Interviewer: One tyrosine stands out on this face of the target: an aromatic ring on a helix crowded with acids and lysines. The target is an Imm7 family immunity protein from Bartonella, and the binder is a small helical protein.
Target sequence: MIEYQGWMTVSGHWLEECEEDFDYQAALKTIKAEFKNKFAHENVYHENNCFIKLDFFNGLLRITAIGCNNRKTNIFQNLFDFFTFTQSVAIGSYGIFSFYDDEPSGEYKYHIYKFIKGECIHDFDPLLSSFCSME
Starting binder sequence: NSIVKEITKRYKNYVADFLESLGEELYKKIFGGDDDDGDLSLDDLLEDFEDAMAAVYYKGRIFLRKIRKVDDAEEAEELFEDFVDKLEEKYLN

Predicted starting complex, target first:
Amino acid sequence: MIEYQGWMTVSGHWLEECEEDFDYQAALKTIKAEFKNKFAHENVYHENNCFIKLDFFNGLLRITAIGCNNRKTNIFQNLFDFFTFTQSVAIGSYGIFSFYDDEPSGEYKYHIYKFIKGECIHDFDPLLSSFCSME
Amino acid sequence: NSIVKEITKRYKNYVADFLESLGEELYKKIFGGDDDDGDLSLDDLLEDFEDAMAAVYYKGRIFLRKIRKVDDAEEAEELFEDFVDKLEEKYLN
Repeated sequence: MIEYQGWMTVSGHWLEECEEDFDYQAALKTIKAEFKNKFAHENVYHENNCFIKLDFFNGLLRITAIGCNNRKTNIFQNLFDFFTFTQSVAIGSYGIFSFYDDEPSGEYKYHIYKFIKGECIHDFDPLLSSFCSME
Repeated sequence: NSIVKEITKRYKNYVADFLESLGEELYKKIFGGDDDDGDLSLDDLLEDFEDAMAAVYYKGRIFLRKIRKVDDAEEAEELFEDFVDKLEEKYLN
């Protein structure tokens, strides 16, 4: 079983002068087009206990995703790829994508990917990993 | 402070008027006789308008952050005029 959740706020850049010069409207069109391309089959995602949504929050686009699947599928990878794609289009985007995989390849830990300042940084959640550990 | 309050009020009034102008252009495309956009669906036009509004608020958020750091009225006025000029250059031509 794999469970996952994430959010991302879309921003052009972390440096103010670069953020100001960013064409936000063009980025929104690109990101929404990729969203439609990856997630057009809403019934497939819903039937597999996966939610993903785009909203505007304080004038910024926000991605919200949450799901749980019995095994790794293309759904999990498509969600993660959309987060990385969004950051590649709008380098100042920031957020978190986290998951727990109860197979040995997941190391029985809660994984966190932090998107910040153009980086995607992997770590383990120190609060949830001990709870999720098998004894 | 009073400089930030006055400029913020002008910003809010300007953005409200500017977004109204964008909405009037959308209305014209939906109900007017402009044939150069005849292939665009209503959904495409509404999405473009939503994206444009988001972009205006995106620039506005940056402007408001800059204004909070300013303690000189002349500098605050220059920041507001720059915001206005850049917005009009993008959307009124």
What does the binder meet there?

Designer: The ring is target Tyr24. Around it lie the acids Glu16, Glu19, Glu20 and Asp23, the lysines Lys29, Lys32 and Lys36, and a greasy patch at Phe56 and Leu60. The binder covers them mostly with helix 2, helped by helix 3. No laboratory data stand behind any of this: the structures and the outcomes are all computed, and whether any design really binds is unknown.

Interviewer: Start with helix 2, Asp51→Asn and Arg65→Lys together. Asp51 packs on target Leu28 and pairs with Lys32; Arg65 pairs with Glu16 and Glu19. Imagine a design that differs from the baseline only by these changes. How does its predicted affinity compare?

Designer: Higher predicted affinity than the baseline, so it becomes the new baseline. Asn51 still packs on Leu28 and now hydrogen-bonds to Lys32, while Lys65 keeps only Glu19. Binder Asp48 also loses its salt bridge to Lys29. On paper that is fewer charge pairs, so the contacts don't explain the gain, and the two changes can't be separated.

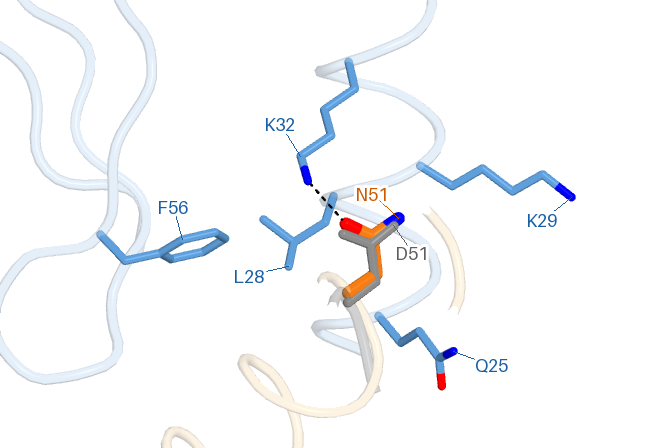
Asp51→Asn, with the old side chain gray, the new one orange, and target residues Gln25, Leu28, Lys29, Lys32 and Phe56 blue. Throughout, dashed lines are the polar contacts of just the one model drawn; some don't hold up in repeat predictions, and the text doesn't count them.

Interviewer: Next, Tyr91→Asn on helix 3, where the tyrosine hydrogen-bonds to target Gln25. Does this change damage predicted binding?

Designer: It doesn't; predicted binding is about the same, and the baseline stays. Asn91 has no steady contact with the target, which suggests that the lost hydrogen bond contributes little.

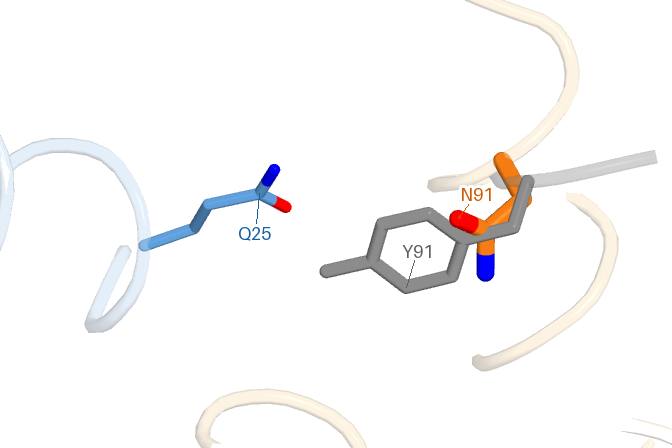
Tyr91→Asn near target Gln25.

Interviewer: Asp48→Leu, on helix 2. In the baseline Asp48 makes only marginal contact with target Gln25. Could the change cost the binder some of its predicted grip?

Designer: Yes, the predicted grip loosens, and the baseline is kept. Leu48 touches Gln25 just as marginally, so the contacts don't show why. One possible reason is the loss of a negative charge on a side of the interface where the target carries lysines.

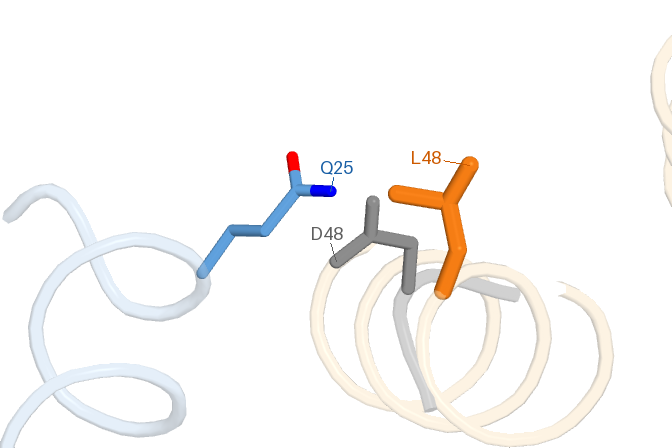
Asp48→Leu near target Gln25.

Interviewer: Now Tyr58→Trp with Lys66→Pro, both on helix 2. Tyr58 hydrogen-bonds to the backbone of target Glu19 and packs on Glu19, Tyr24 and Leu60; Lys66 pairs with Glu20. Is it true, as my colleague thinks, that this design is predicted to bind more poorly than the baseline?

Designer: Yes, your colleague is right: predicted binding is far weaker, and the baseline stands. The modelled complex is too uncertain to show new contacts. Proline tends to disrupt helices, which may contribute, but the pair doesn't reveal which change matters more.

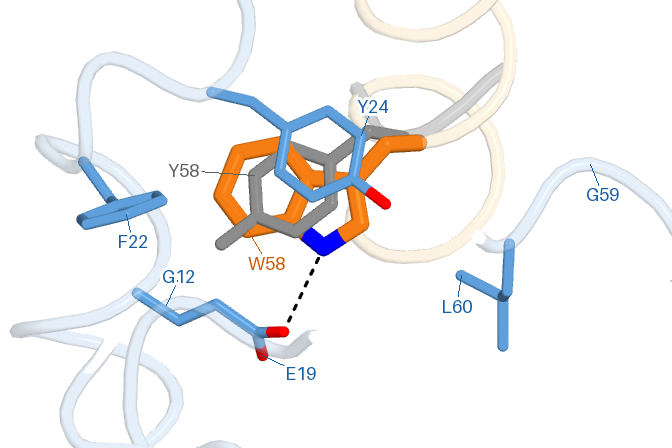
Tyr58→Trp among target residues Gly12, Glu19, Phe22, Tyr24, Gly59 and Leu60.

Interviewer: Back to helix 3 for Tyr91→Gln, which again replaces the hydrogen bond to target Gln25. Does this design gain or lose predicted affinity?

Designer: Neither; predicted affinity is roughly unchanged, and the baseline remains. Gln91 finds no steady contact either. As with asparagine, the tyrosine's hydrogen bond seems to be worth little here.

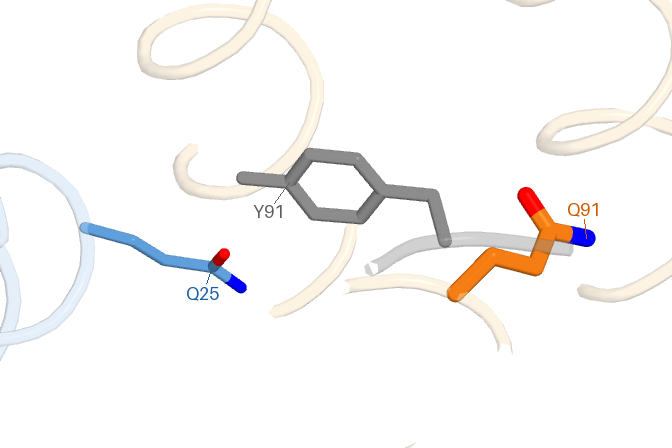
Tyr91→Gln near target Gln25.

Interviewer: Lys59→Gln, on helix 2. Lys59 has no steady contact with the target. Does this design lose or gain predicted affinity relative to the baseline?

Designer: It gains predicted affinity and becomes the baseline. The Gln59 side chain hydrogen-bonds to the backbone of target Glu20. Elsewhere, binder Asp82 no longer sits close to the like-charged Glu20, and Tyr91 loses its bond to Gln25. The likely reason is that the polar amide finds a partner where lysine had none.

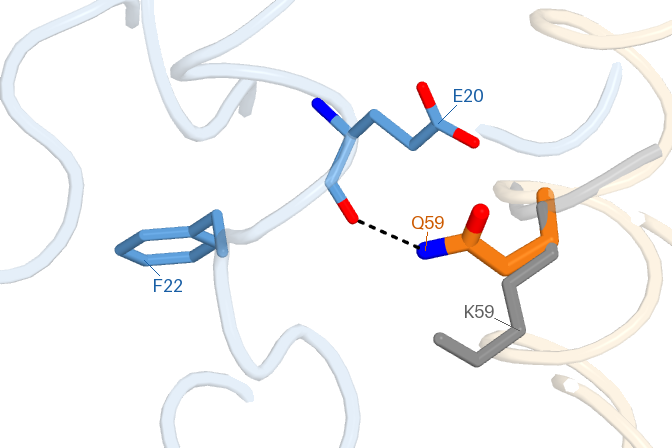
Lys59→Gln beside target residues Glu20 and Phe22.

Interviewer: Two small residues in the middle of helix 2 change together: Ala54→Glu and Ala55→Thr. Ala54 packs on target Phe56, Ala55 on Gln25. Imagine a design with only these changes to the baseline. How does its predicted affinity compare?

Designer: Higher predicted affinity, and it is the new baseline. Glu54 keeps Phe56 and adds a salt bridge to Lys32. Thr55 still packs on Gln25 and hydrogen-bonds to its backbone. Binder Tyr57 now packs on Phe56, and Tyr91 regains its bond to Gln25. An acid facing a lysine is a plausible reason, though the pair shares the credit.

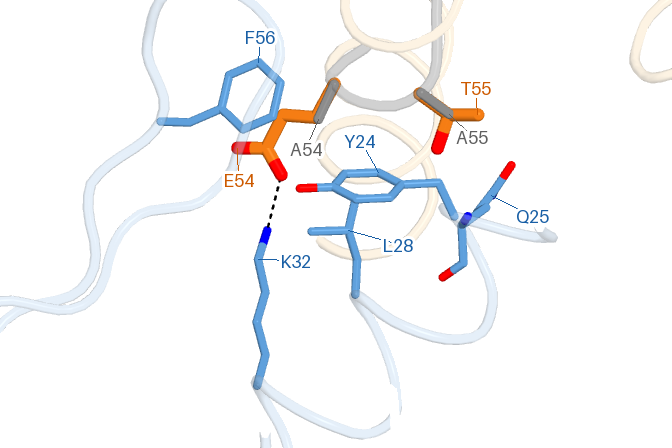
Ala54→Glu and Ala55→Thr near target residues Tyr24, Gln25, Leu28, Lys32 and Phe56.

Interviewer: Glu54→Asp with Tyr58→Phe. Glu54 pairs with target Lys32 and packs on Phe56; Tyr58 holds the Glu19 backbone and packs on Glu19, Tyr24 and Leu60. Do these changes damage predicted binding?

Designer: They do; predicted binding suffers badly, and the baseline stays. The modelled complex is again too uncertain to read. Phenylalanine lacks the hydroxyl that tyrosine uses for hydrogen bonding, and aspartate is shorter than glutamate. Either could matter.

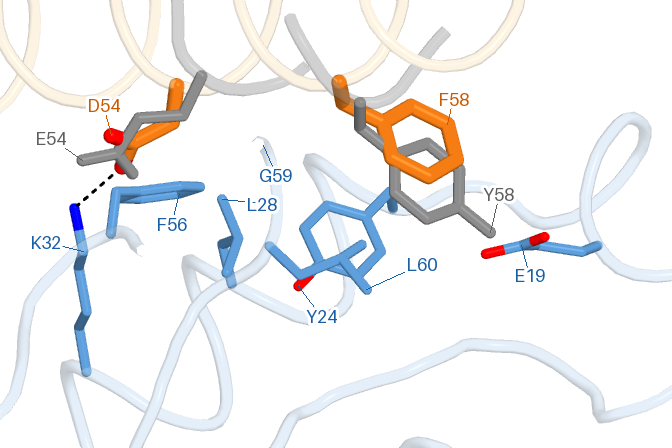
Tyr58→Phe and Glu54→Asp near target residues Glu19, Tyr24, Leu28, Lys32, Phe56, Gly59 and Leu60.

Interviewer: Further along helix 2, Ile62→Ser and Lys65→Arg. Ile62 packs on target Glu19 and Glu20, and Lys65 pairs with Glu19. Could this cost some of the predicted grip?

Designer: Yes, the predicted grip loosens, so the baseline is kept. Neither new residue holds a steady contact, and binder Gln59 and Arg61 lose their bonds to Glu20 and Glu19. Tyr58 gains a hydrogen bond to the Gly12 backbone, which evidently doesn't compensate. Serine is smaller than isoleucine and has less to pack with, a likely part of the loss.

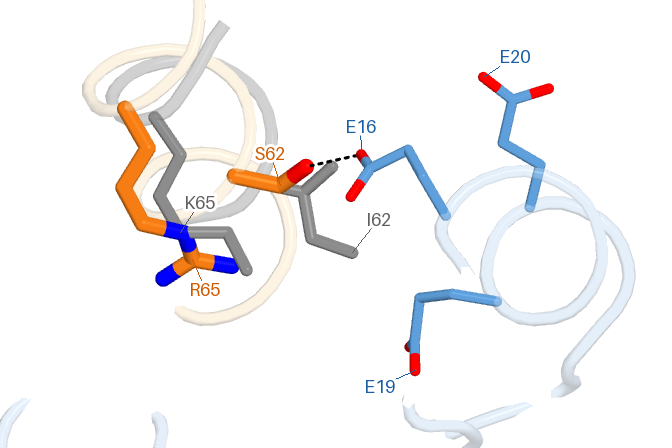
Ile62→Ser and Lys65→Arg beside target residues Glu16, Glu19 and Glu20.

Interviewer: Glu47→Asp with Tyr58→Ala. Glu47 pairs with target Lys36; Tyr58 has its usual contacts with Glu19, Tyr24 and Leu60. My colleague thinks this design is predicted to bind more poorly than the baseline. Is that true?

Designer: Yes, your colleague is right; predicted binding is weaker, and the baseline remains. Asp47 keeps the salt bridge to Lys36, but Ala58 packs only on Tyr24. Binder Arg61 picks up a hydrogen bond to Tyr24, while Lys65 loses Glu19. The missing aromatic ring is the likelier cause, though the pair leaves that unproven.

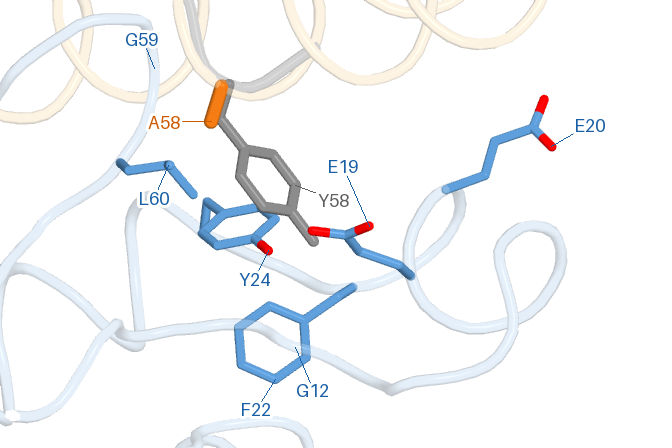
Tyr58→Ala among target residues Gly12, Glu19, Glu20, Phe22, Tyr24, Gly59 and Leu60.

Interviewer: Tyr58→Trp returns, now with Lys90→Arg on helix 3. Lys90 pairs with target Asp23, and Tyr58 is as before. Does this design gain or lose predicted affinity?

Designer: It loses a great deal of predicted affinity, and the baseline stands. Arg90 keeps the salt bridge to Asp23. Trp58 packs on Glu19 and Tyr24 but loses Leu60 and the hydrogen bond to the Glu19 backbone. Tryptophan's larger ring system probably suits this spot poorly.

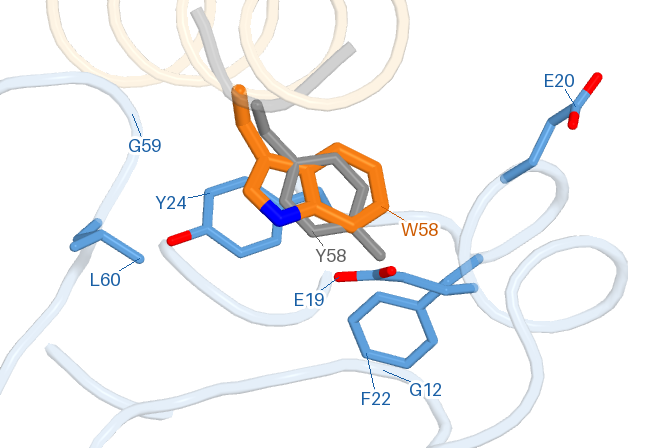
Tyr58→Trp among target residues Gly12, Glu19, Glu20, Phe22, Tyr24, Gly59 and Leu60.

Interviewer: Asn51→Ile and Ile62→Arg. Asn51 packs on target Gln25 and Leu28 and hydrogen-bonds to Lys32; Ile62 packs on Glu19 and Glu20. Does this design lose or gain predicted affinity?

Designer: It loses predicted affinity, and the baseline stays. That is puzzling, because Ile51 packs on Gln25, Leu28, Lys29 and Lys32, and Arg62 pairs with Glu16 and Glu20. Against that, Thr55 and Gln59 lose their hydrogen bonds to the target's backbone. The contacts alone don't settle the reason.

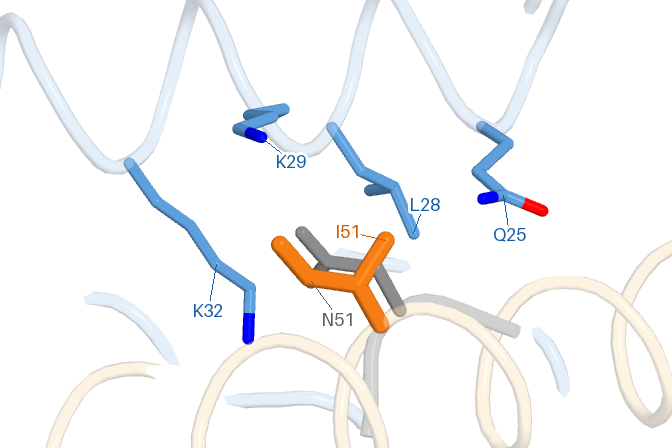
Asn51→Ile near target residues Gln25, Leu28, Lys29 and Lys32.

Interviewer: Ala52→Gly and Arg61→Ala. Ala52 makes only slight contact with target Gln25, while Arg61 pairs with Glu19 and packs on Gly59 and Leu60. Imagine a design with just these changes. How does its predicted affinity compare?

Designer: Far lower predicted affinity than the baseline, which is kept. No dependable set of new contacts emerges. Alanine can't replace arginine's charge opposite Glu19, and glycine may loosen the helix; the two effects can't be told apart.

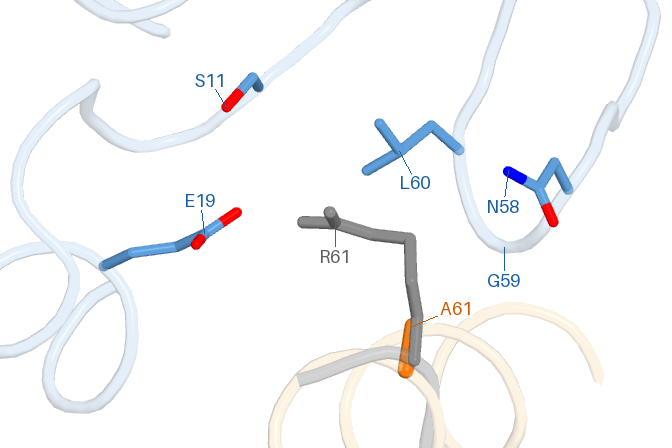
Arg61→Ala near target residues Ser11, Glu19, Asn58, Gly59 and Leu60.

Interviewer: Asn51→Ser with Tyr58→Ile. Asn51 touches target Gln25, Leu28 and Lys32; Tyr58 contacts Glu19, Tyr24 and Leu60. Do the changes damage predicted binding?

Designer: They do, severely, by the prediction, and the baseline remains. Ser51 keeps only Gln25. Ile58 packs on Tyr24, Phe56 and Gly59, but has no polar group to bond the Glu19 backbone. That loss is a plausible contributor, alongside the change at 51.

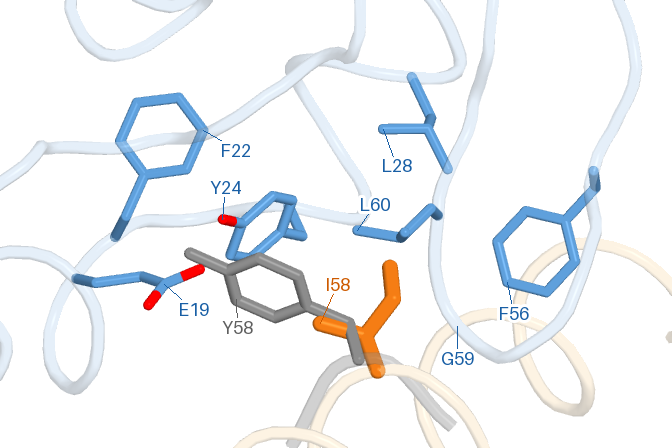
Tyr58→Ile among target residues Glu19, Phe22, Tyr24, Leu28, Phe56, Gly59 and Leu60.

Interviewer: Tyr58→Trp once more, now with Tyr91→Thr. Tyr58 has the same contacts, and Tyr91 hydrogen-bonds to and packs on target Gln25. Could this cost the binder predicted grip?

Designer: Yes, much of the predicted grip goes, and the baseline stays. The modelled interface is too uncertain to assign contacts. Tryptophan's bulk at 58 is again a reasonable suspect, but threonine's share is unknown.

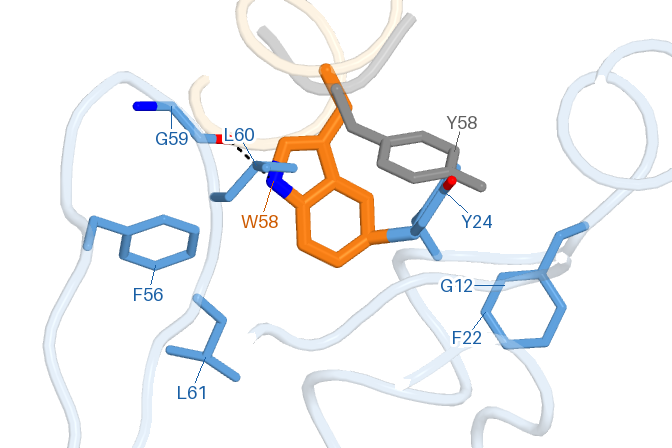
Tyr58→Trp among target residues Gly12, Phe22, Tyr24, Phe56, Gly59, Leu60 and Leu61.

Interviewer: Lys66→Tyr, alone. Lys66, on helix 2, packs on target Glu16 and pairs with Glu20. Is my colleague correct that this design is predicted to bind more poorly than the baseline?

Designer: Yes, that matches the prediction: weaker binding, with the baseline unchanged. Tyr66 packs on both glutamates and hydrogen-bonds to Glu20, yet it carries no positive charge. Beside two acids, that is the likely shortfall.

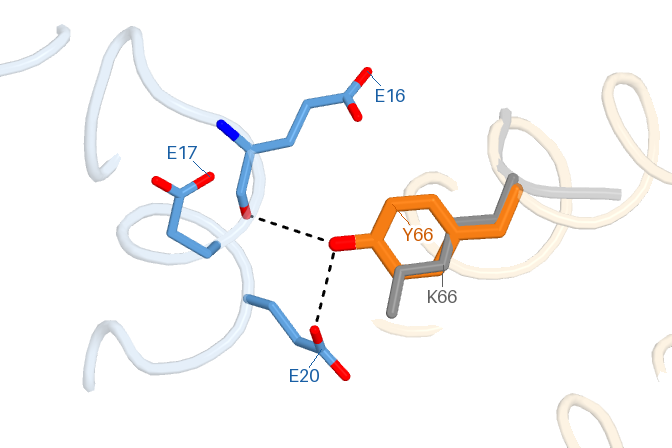
Lys66→Tyr beside target residues Glu16, Glu17 and Glu20.

Interviewer: Glu54→Ser, also alone. Glu54 pairs with target Lys32 and packs on Phe56. Does this design gain or lose predicted affinity?

Designer: It loses predicted affinity, and the baseline is kept. Ser54 still packs on Phe56 and hydrogen-bonds to the Gly59 backbone, but the salt bridge to Lys32 is gone. Losing the negative charge is the probable reason.

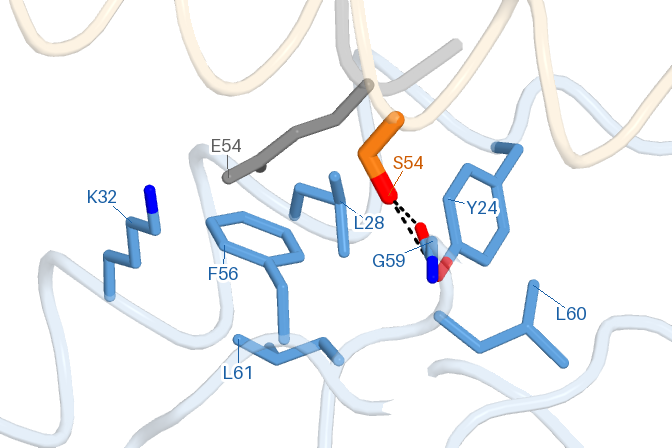
Glu54→Ser among target residues Tyr24, Leu28, Lys32, Phe56, Gly59, Leu60 and Leu61.

Interviewer: Lys66→Val, which again replaces the lysine that meets target Glu16 and Glu20. Does this design lose or gain predicted affinity?

Designer: It loses predicted affinity, so the baseline stands. Val66 has only a faint contact with Glu16. An uncharged, greasy side chain offers these acids little.

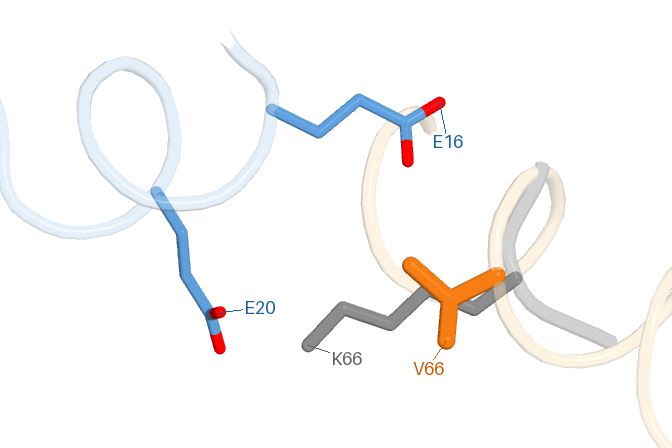
Lys66→Val beside target residues Glu16 and Glu20.

Interviewer: And Lys66→Phe, with the same lysine contacts at stake. Imagine it as the only change to the baseline. How does its predicted affinity compare?

Designer: Far lower predicted affinity, and the baseline is kept. The modelled complex gives no reliable contacts for Phe66. Like valine, phenylalanine brings no charge to meet the glutamates.

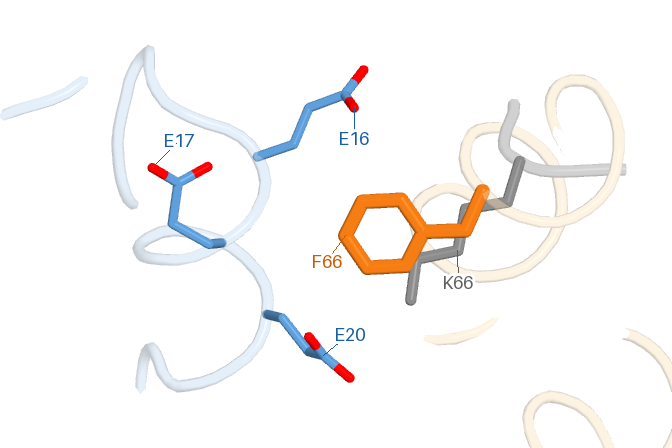
Lys66→Phe beside target residues Glu16, Glu17 and Glu20.

Interviewer: Which design stands at the end?

Designer: The baseline carrying Asn51, Glu54, Thr55, Gln59 and Lys65, which is predicted to bind far better than the start.
Final binder sequence: NSIVKEITKRYKNYVADFLESLGEELYKKIFGGDDDDGDLSLDDLLEDFENAMETVYYQGRIFLKKIRKVDDAEEAEELFEDFVDKLEEKYLN

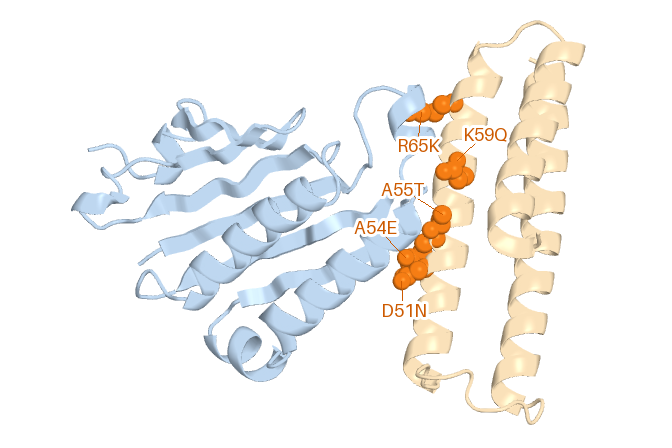
The whole final complex, with the target pale blue, the binder pale orange, and the side chains that differ from the start shown as orange spheres.

Interviewer: What does this target want from a binder?

Designer: The predictions favor a helix that matches the target's charges while keeping one tyrosine in the middle. At binder position 58, tyrosine packs on Tyr24 and Leu60 and bonds the Glu19 backbone. Tryptophan, phenylalanine, isoleucine and alanine all come out weaker there, though always alongside a second change.

Toward Glu16, Glu19 and Glu20, the binder wants positive charge. Position 66 is the clearest case: lysine is favored, and tyrosine, valine and phenylalanine each lose on their own. Arg61 and Lys65 appear to serve the same acids, but they are tested only in pairs.

Toward the target's lysines, it wants acids. Glu54 is supported by the loss with serine alone, and Asp48 by the loss with leucine alone. Glu47 and Glu50 also pair with lysines in the final model.

Polar side chains that reach the target's backbone look useful. Gln59 is favored on its own; Thr55 arrives with Glu54, so its share is uncertain, as is that of Asn51. Ile62 seems worth keeping, on paired evidence only. Position 91 is forgiving: asparagine and glutamine there change little.

What to avoid, by these predictions, is trading a charge that faces its opposite for a neutral side chain, even one that packs well, and disturbing Tyr58.